# Substitutions in a nanobody against an archaeal peptidase A2 domain protein

The target is a peptidase A2 domain-containing protein from Methanomicrobia: MGRVFREVKIRSNIGEDEVRALFDTGASRTFIRNDIAKKIGSLVELRRPRIATLGDGENKIKIKEGIFLEISLDDYVISTDADVSDKLAHELIIGASTMQEWGIVVDAESEKVVIKERKTSFELV

The starting binder is a nanobody (VHH): QVQLVESGGALVQPGGSLRLSCAASGFTFGKRRLRWYRQAPGKEREWVAGMFASDGKISYEDSVKGRFTISRDDARNTVYLQMNSLKPEDTAVYYCNVFSEEEYWGQGTQVTVSS

Co-folded model of the target and the binder:
């Protein structure tokens, strides 16, 4: 399972922070710890709370709030909705859906995160 | 073994001042991110003040800005939180938080501002 850590700057509507992001291909969604989310932005209550499974698949948490994030990664700024939880072991977990949307690839051998733009034909669109 | 030990919490009157200390052992603060948090009874833990690793920028939660000052003494490997003009809503357990190879927390120090 591809897991890489990076220090990133994040921002929402109120402020910004430096956090350690876990890029985790085994997580479908992006999650942020509650104390950090409250520092940088306004939380939005979800009309339909979600159930998330953490870690080894044994712990389930109820996700009742979300936040919009901008994440600075090298020279790029990406954006995503993130589920907010006070049950996270990590500050920020960037999940597969966010990585797929932005062309982010985890290279476990080099322990790096690379943004793979659609450079060949997309330059034309 | 990494340890963080907070001290300096006390009972004070509104308008008073306290200086909290967070002493580190098993690592040096250096250019690491450091933060102060607090947790009042029955409330969630909230961020109070911090220093970024990348550039040393210091920031404060709005309700403490202008009253609280974070500083550090590299020779003593200690971080401080100077708290002035204390208010009853500042009553909480204060925690030192540092990220090194992992995230570390101290045990906390109690600040009580009674009126």
């Amino acid at each position: 399972m591809g897991r890489v850590f990076r220090e990133v700057k994040i921002r929402s509507n109120i402020g910004e922070d430096e956090v350690r992001a876990l890029f985790d291909t085994g997580a479908s969604r992006t999650f942020i710890r509650n104390d950090i989310a409250k520092k940088i932005g306004s939380l939005v209550e979800l009309r339909r709370p979600r159930i998330a499974t953490l870690g080894d698949g044994e712990n389930k948490i109820k996700i009742k709030e979300g936040i919009f994030l901008e994440i600075s990664l090298d020279d790029y700024v990406i954006s995503t909705d993130a589920d907010v939880s006070d049950k996270l072991a990590h500050e920020l977990i960037i999940g597969a859906s966010t990585m797929q949307e932005w062309g982010i690839v985890v290279d476990a051998e080099s322990e790096k995160v690379v943004i793979k733009e659609r450079k060949t034909s997309f330059e034309l669109v | 073994q990494v340890q963080l030990v907070e001290s300096g919490g006390a009972l004070v009157q509104p308008g008073g001042s306290l200086r909290l200390s967070c002493a580190a052992s098993g690592f040096t603060f250096g250019k690491r991110r450091l933060r102060w948090y607090r947790q009042a009874p029955g409330k969630e833990r909230e961020w109070v003040a911090g220093m970024f690793a990348s550039d040393g920028k210091i920031s404060y939660e709005d309700s403490v800005k202008g009253r609280f000052t974070i500083s550090r003494d590299d020779a003593r490997n200690t971080v401080y939180l100077q708290m002035n003009s204390l208010k009853p809503e500042d009553t909480a357990v204060y925690y030192c938080n540092v990220f090194s190879e992992e995230e570390y927390w101290g045990q906390g120090t109690q600040v009580t501002v009674s009126s």

All structures and binding effects described here are calculated, not measured. Residues are numbered sequentially along each chain, without an antibody numbering scheme.

The site centers on a target strand running from Asp17 to Arg20, with a helical patch containing Asp35, Lys38 and Lys39 and the loop residue Glu91 nearby. In the starting model, the binder's CDR1 forms salt bridges from Arg33 to target Glu7 and Glu91, and from Arg35 to target Asp17 and Glu91. CDR2 gathers around target Glu18, CDR3 meets target Arg20, and the framework touches the helical patch.

Each mutant is built on the best design so far, called the reference, and compared with it.

## 1. A53Y + S54G + F99K

Predicted affinity decreases sharply with A53Y + S54G + F99K. In the reference, binder Ala53 and Ser54 hydrogen-bond through their backbones to target Glu18, the serine hydroxyl adds its own bond, and binder Phe99 rests against target Arg20. The mutant cannot be placed reliably. Crowding at 53, the missing hydroxyl or a lysine facing an arginine could each be responsible.

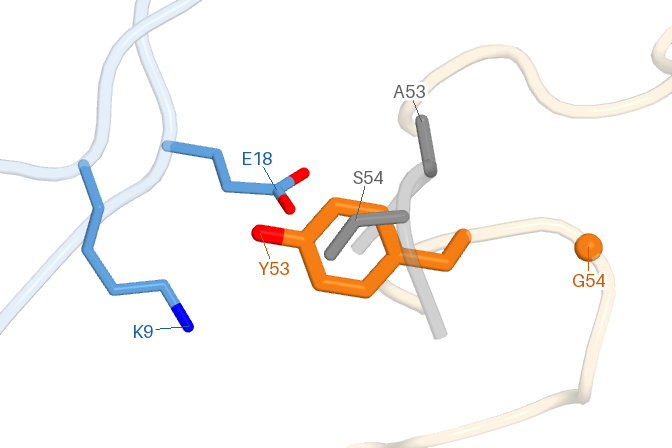
A53Y and S54G laid onto the reference pose near target Lys9 and Glu18, with old side chains gray, new ones orange and target residues blue. Throughout, dashed lines are the polar contacts of just the one model drawn; some don't hold up in repeat predictions, and the text doesn't count them.

## 2. R35E + F99I

The calculation strongly disfavors R35E + F99I. Binder Arg35 normally bridges target Asp17 and Glu91 and hydrogen-bonds to the backbone of Glu18. A glutamate would probably be repelled by those acids, but the mutant has no dependable binding geometry, and F99I may contribute.

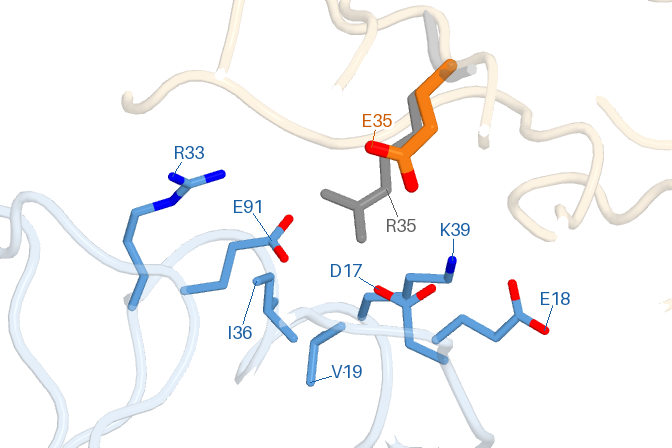
R35E laid onto the reference pose, with target Asp17, Glu18 and Glu91.

## 3. R35I + S54K

R35I + S54K brings a large decrease in predicted affinity. Isoleucine can make none of the polar side-chain contacts of binder Arg35, and lysine removes the Ser54 hydroxyl that bonds to target Glu18. Either loss might explain why no trustworthy complex emerges.

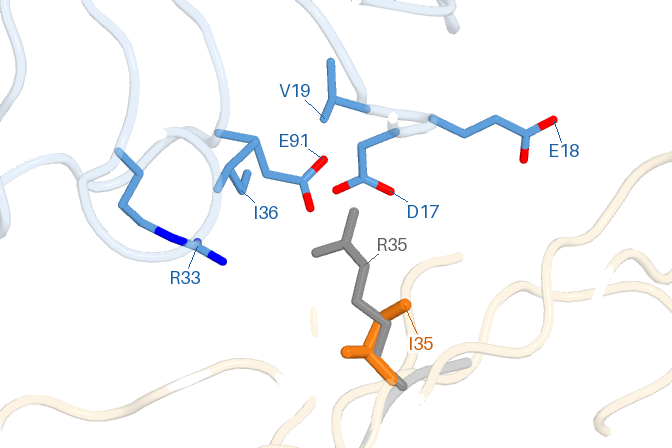
R35I laid onto the reference pose, near target Asp17, Val19 and Glu91.

## 4. A53R + F99A

With A53R + F99A, predicted affinity decreases. Binder Arg53 keeps the backbone bond to target Glu18 and lies against target Glu7 without forming a salt bridge. Binder Ala99 gives up the phenylalanine's contact with target Arg20 and only grazes Glu7.

Salt bridges also disappear elsewhere, from binder Glu44 to target Lys38 and from binder Glu103 to target Arg33. This suggests that the pair shifts how the whole nanobody sits.

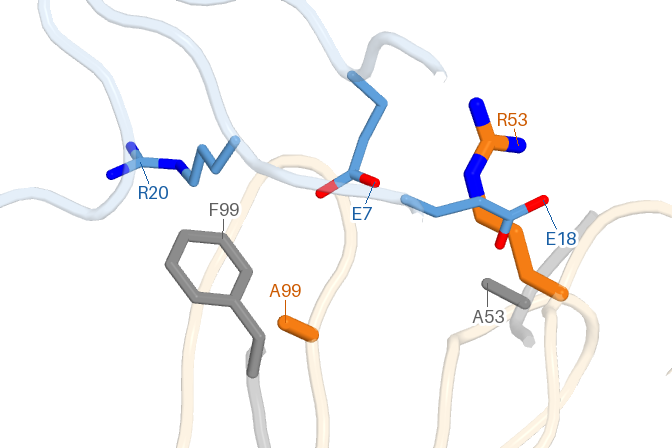
A53R and F99A with target Glu7, Glu18 and Arg20.

## 5. R33M + R35K + F52Q

The triple mutant R33M + R35K + F52Q is heavily disfavored by the calculation. It replaces both salt-bridging CDR1 arginines, along with the Phe52 ring that covers target Asp17 and Glu18, and its placement is uncertain. Keeping a positive charge at binder position 35 is not enough in this combination, though that says little about lysine alone.

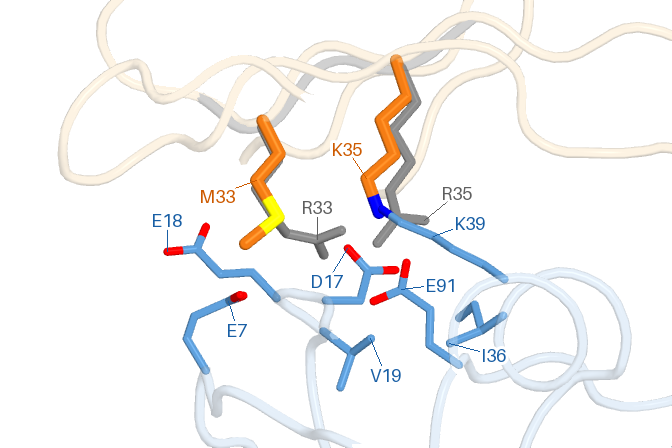
R33M and R35K laid onto the reference pose, with target Glu7, Asp17, Glu18 and Glu91.

## 6. F99G + E101P

Predicted affinity increases with F99G + E101P. In CDR3, Gly99 loses the contact with target Arg20, while Pro101 retains the backbone hydrogen bond to it. Between them, the unchanged binder Ser100 gains a hydrogen bond to target Glu7.

Glycine permits unusual backbone angles and proline restricts them, so together they may reshape the loop and turn Ser100 toward the target. Neither can be credited separately. This mutant becomes the reference.

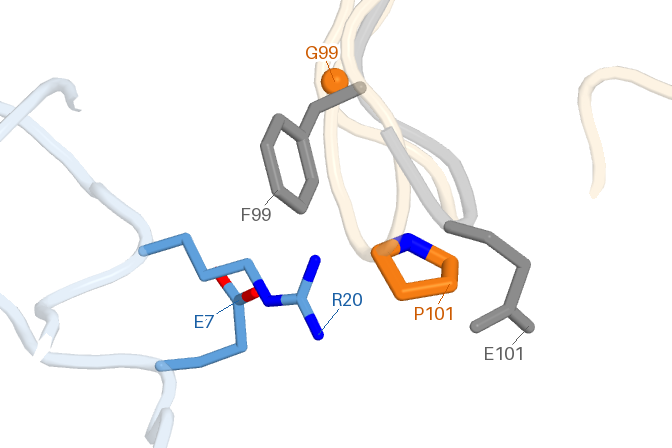
F99G and E101P near target Glu7 and Arg20, with the old binder laid onto the new pose.

## 7. L34T + F52E + P101D

Combining L34T + F52E + P101D decreases predicted affinity steeply. Binder Leu34 has no persistent target contact, but this position usually points into the nanobody core, so threonine could unsettle CDR1. F52E puts an acid where the ring lies against target Glu16, Asp17 and Glu18, and P101D alters the residue bonded to target Arg20. Without a reliable model of the complex, these explanations remain guesses.

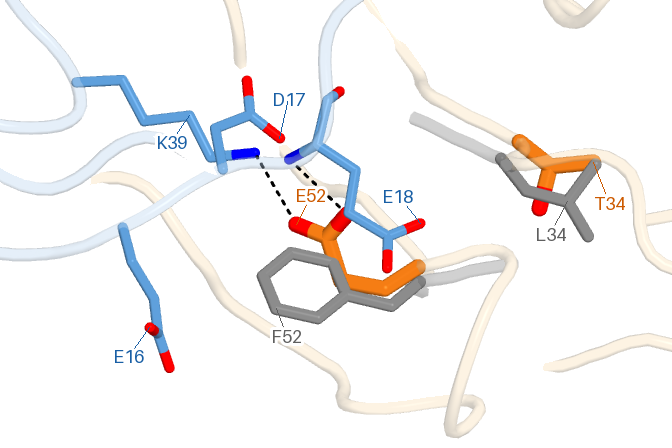
F52E and L34T with target Glu16, Asp17, Glu18 and Lys39.

## 8. F52E

On its own, F52E is disfavored by the calculation. Binder Glu52 still touches target Glu18, but it loses the ring's broader contact with Glu16 and Asp17 and brings a negative charge close to Asp17 and Glu18. In this background it finds no positive partner, so the repulsion probably goes uncompensated.

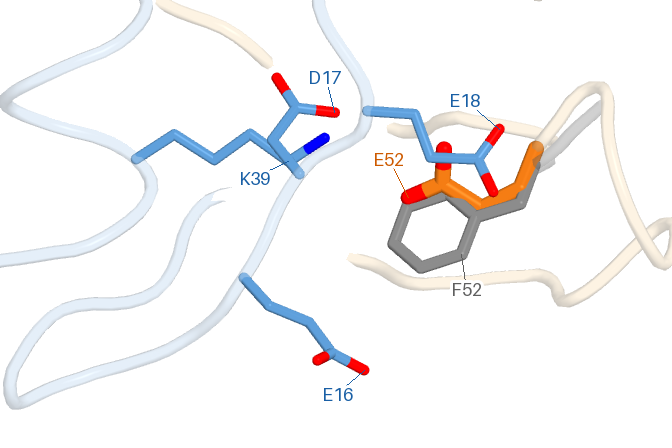
F52E beside target Glu16, Asp17, Glu18 and Lys39.

## 9. F52G + S54R + S100D

F52G + S54R + S100D causes a large drop in predicted affinity. The binder loses the ring at 52 and the hydroxyl at 54, and an aspartate replaces the serine that bonds to target Glu7. All are plausible costs on an acidic surface, but the binding mode is too uncertain to tell them apart.

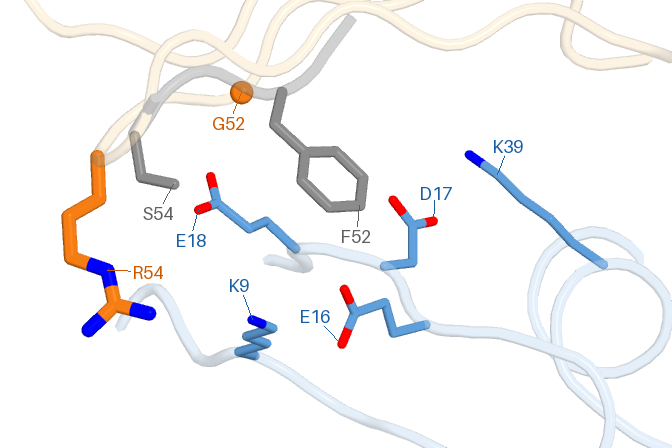
F52G and S54R with target Lys9, Glu16, Asp17 and Glu18.

## 10. S54R + S100G + P101M

The calculation disfavors S54R + S100G + P101M by a wide margin. Backbone hydrogen bonds survive, from binder Arg54 to target Glu18 and from binder Met101 to target Arg20. What disappears is the side-chain bonding of both serines, to target Glu18 and Glu7, with Gly100 only brushing the surface. Those hydroxyls may account for the loss, and the arginine forms no salt bridge with Glu18 in return.

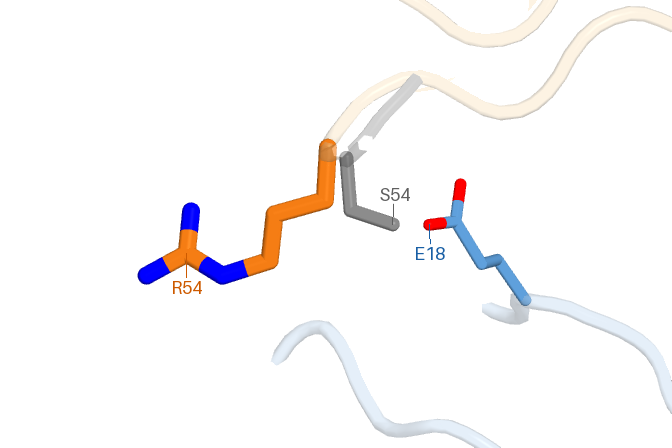
S54R next to target Glu18.

## 11. F52K

Predicted affinity falls sharply with F52K. A lysine might seem ideal opposite target Glu16, Asp17 and Glu18, yet it only leans on Glu18 and makes no salt bridge. Binder Lys57 also loses its bridge to target Glu16, and binder Asp55 no longer sits close to Glu18. CDR2 may be pulling away from the strand, a reminder that opposite charges need suitable geometry to pair.

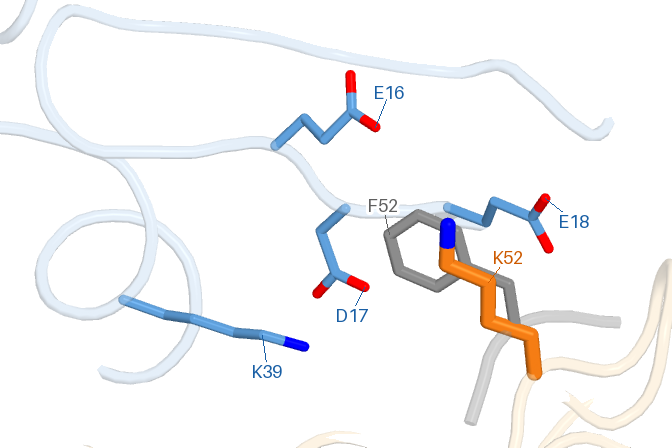
F52K with target Glu16, Asp17, Glu18 and Lys39.

## 12. G99M + S100A + P101D

G99M + S100A + P101D is favored by the calculation. Where glycine has no lasting contact, binder Met99 settles against target Arg20 and Glu91. Binder Ala100 trades the serine's bond to target Glu7 for a backbone hydrogen bond to Arg20, and Asp101 keeps the existing backbone bond. Meanwhile, binder Arg33 loses its salt bridge to target Glu7 and its packing against Glu18 and Val19.

A closer fit around Arg20 seems to outweigh those losses, and flexible methionine is well suited to lying along the aliphatic parts of charged side chains. The gain belongs to the set, and all three substitutions enter the reference.

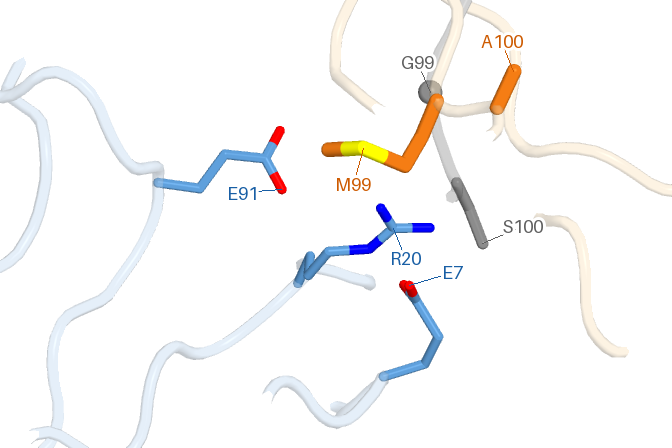
G99M and S100A with target Glu7, Arg20 and Glu91.

## 13. S54N

S54N decreases predicted affinity. Binder Asn54 keeps the backbone hydrogen bond to target Glu18 but loses the side-chain one. Asparagine is also a donor, so the likely difference is reach and orientation, with the short serine hydroxyl better placed for this carboxylate.

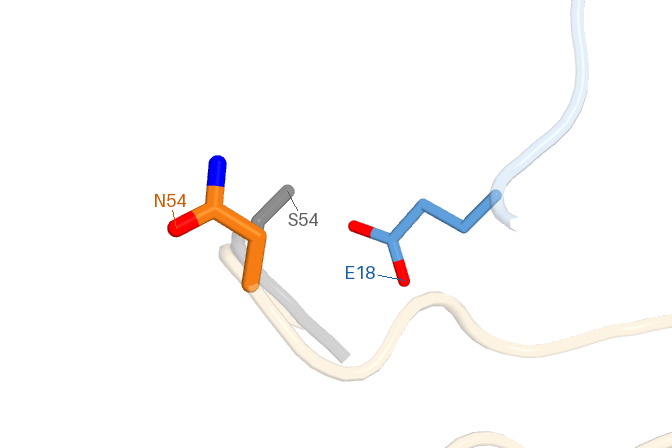
S54N beside target Glu18.

## 14. R35Y

The single substitution R35Y is strongly disfavored by the calculation. No convincing bound arrangement is found. Tyrosine is bulky and neutral and cannot reproduce the salt bridges from binder Arg35 to target Asp17 and Glu91. Since nothing else changes, the loss can be assigned to this position.

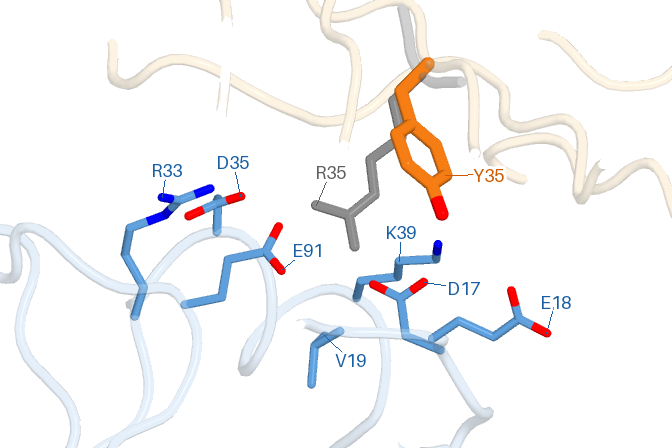
R35Y laid onto the reference pose, with target Asp17, Glu18 and Glu91.

## 15. R35H + D101Y

With R35H + D101Y, predicted affinity decreases greatly, and the mutant's position on the target is unresolved. Histidine is shorter than arginine and mostly uncharged at neutral pH, so it probably serves target Asp17 and Glu91 poorly. Tyrosine at binder position 101 might also disturb the backbone bond to target Arg20.

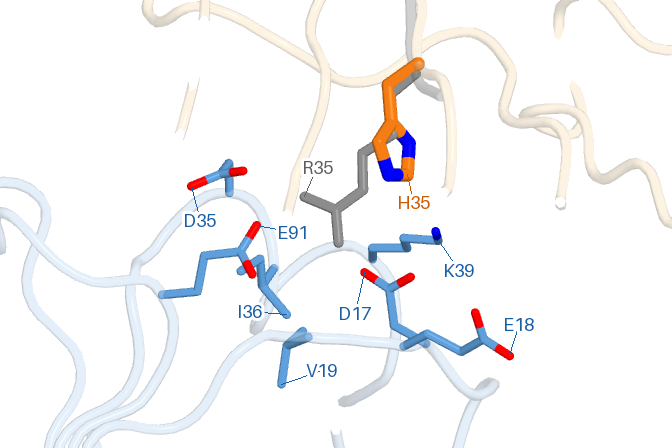
R35H laid onto the reference pose, near target Asp17, Glu18, Lys39 and Glu91.

## 16. F52E

Made on the current reference, F52E increases predicted affinity. Binder Glu52 gives up the ring's packing and sits near target Asp17 and Glu18, as in mutant 8, but now it forms a salt bridge with target Lys39.

Other contacts shift too. Binder Glu44 gains a hydrogen bond to target Asn34, and binder Arg45 bridges to target Asp35 while approaching target Arg33, which binder Arg35 no longer sits near. Hydrogen bonds are lost from binder Tyr37 to target Asp35 and from binder Ala53 to target Glu18.

This mutant differs from mutant 8 only at positions 99 to 101, so the altered CDR3 may allow a seating in which Glu52 reaches Lys39. F52E is carried forward.

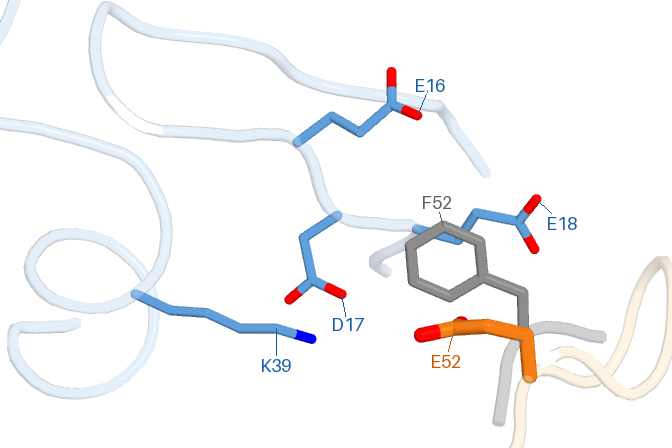
F52E among target Glu16, Asp17, Glu18 and Lys39.

## 17. A53L

A53L produces a large decrease in predicted affinity. Binder Ala53 has no stable target contact in the reference, and the mutant cannot be positioned with confidence, so the contacts do not explain the result. A larger side chain may simply be hard to fit at this point in CDR2.

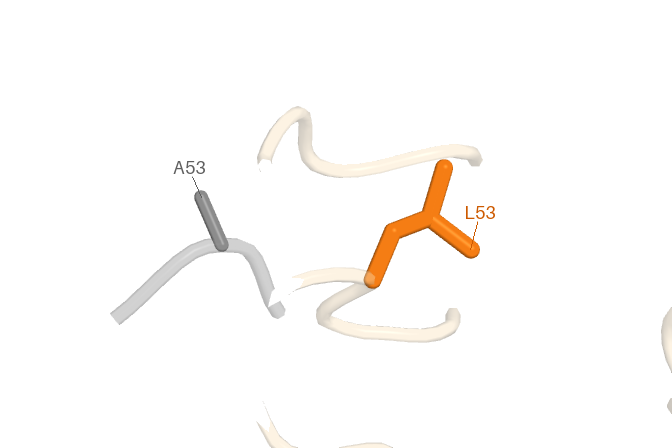
A53L laid onto the reference pose, with no target residue close enough to draw.

## The resulting design

The best design is mutant 16, which carries F52E + F99M + S100A + E101D relative to the start. Its predicted affinity is far higher than the starting nanobody's, and its interface is modelled with confidence.

Its sequence is: QVQLVESGGALVQPGGSLRLSCAASGFTFGKRRLRWYRQAPGKEREWVAGMEASDGKISYEDSVKGRFTISRDDARNTVYLQMNSLKPEDTAVYYCNVMADEEYWGQGTQVTVSS

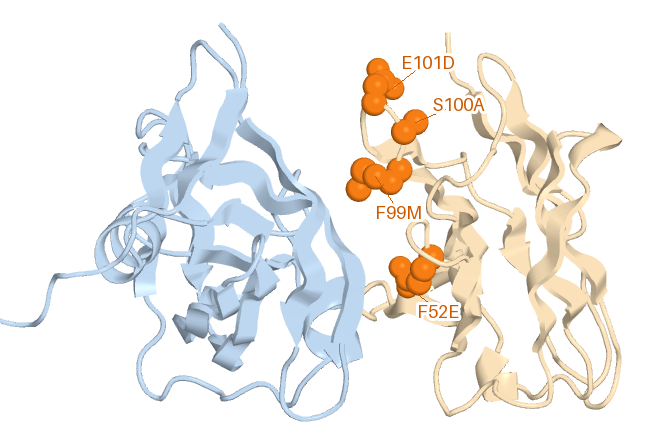
The whole final complex, with the target pale blue, the binder pale orange and the side chains that differ from the start as orange spheres.

## What this target wants from a binder

The predictions favor arginines in CDR1 facing the target's acids. The evidence is strongest for binder Arg35, which pairs with target Asp17 and bonds to the backbone of Glu18: every mutant that replaces it is strongly disfavored, although only tyrosine is tested alone. Binder Arg33 pairs with target Glu91, but its contribution is never isolated.

In CDR2, the calculation favors a small alanine at 53 and a serine at 54 whose hydroxyl reaches target Glu18. Position 52 depends on context. Glutamate beats phenylalanine with the final CDR3, where it pairs with target Lys39, but loses with the earlier loop.

In CDR3, the favored combination is Met99, Ala100 and Asp101, which supplies a flexible nonpolar side chain against target Arg20 and Glu91, plus backbone hydrogen bonds to Arg20. Binder Glu103 pairs with target Arg33, and framework residues Tyr37, Glu44, Arg45 and Trp47 cover the helical patch, though none of these five is varied.

The predictions argue against replacing binder Arg35, enlarging position 53, removing the hydroxyl at 54, or adding positive charge to CDR2 merely because the facing strand is acidic. They also suggest retesting a disfavored substitution once another loop has changed.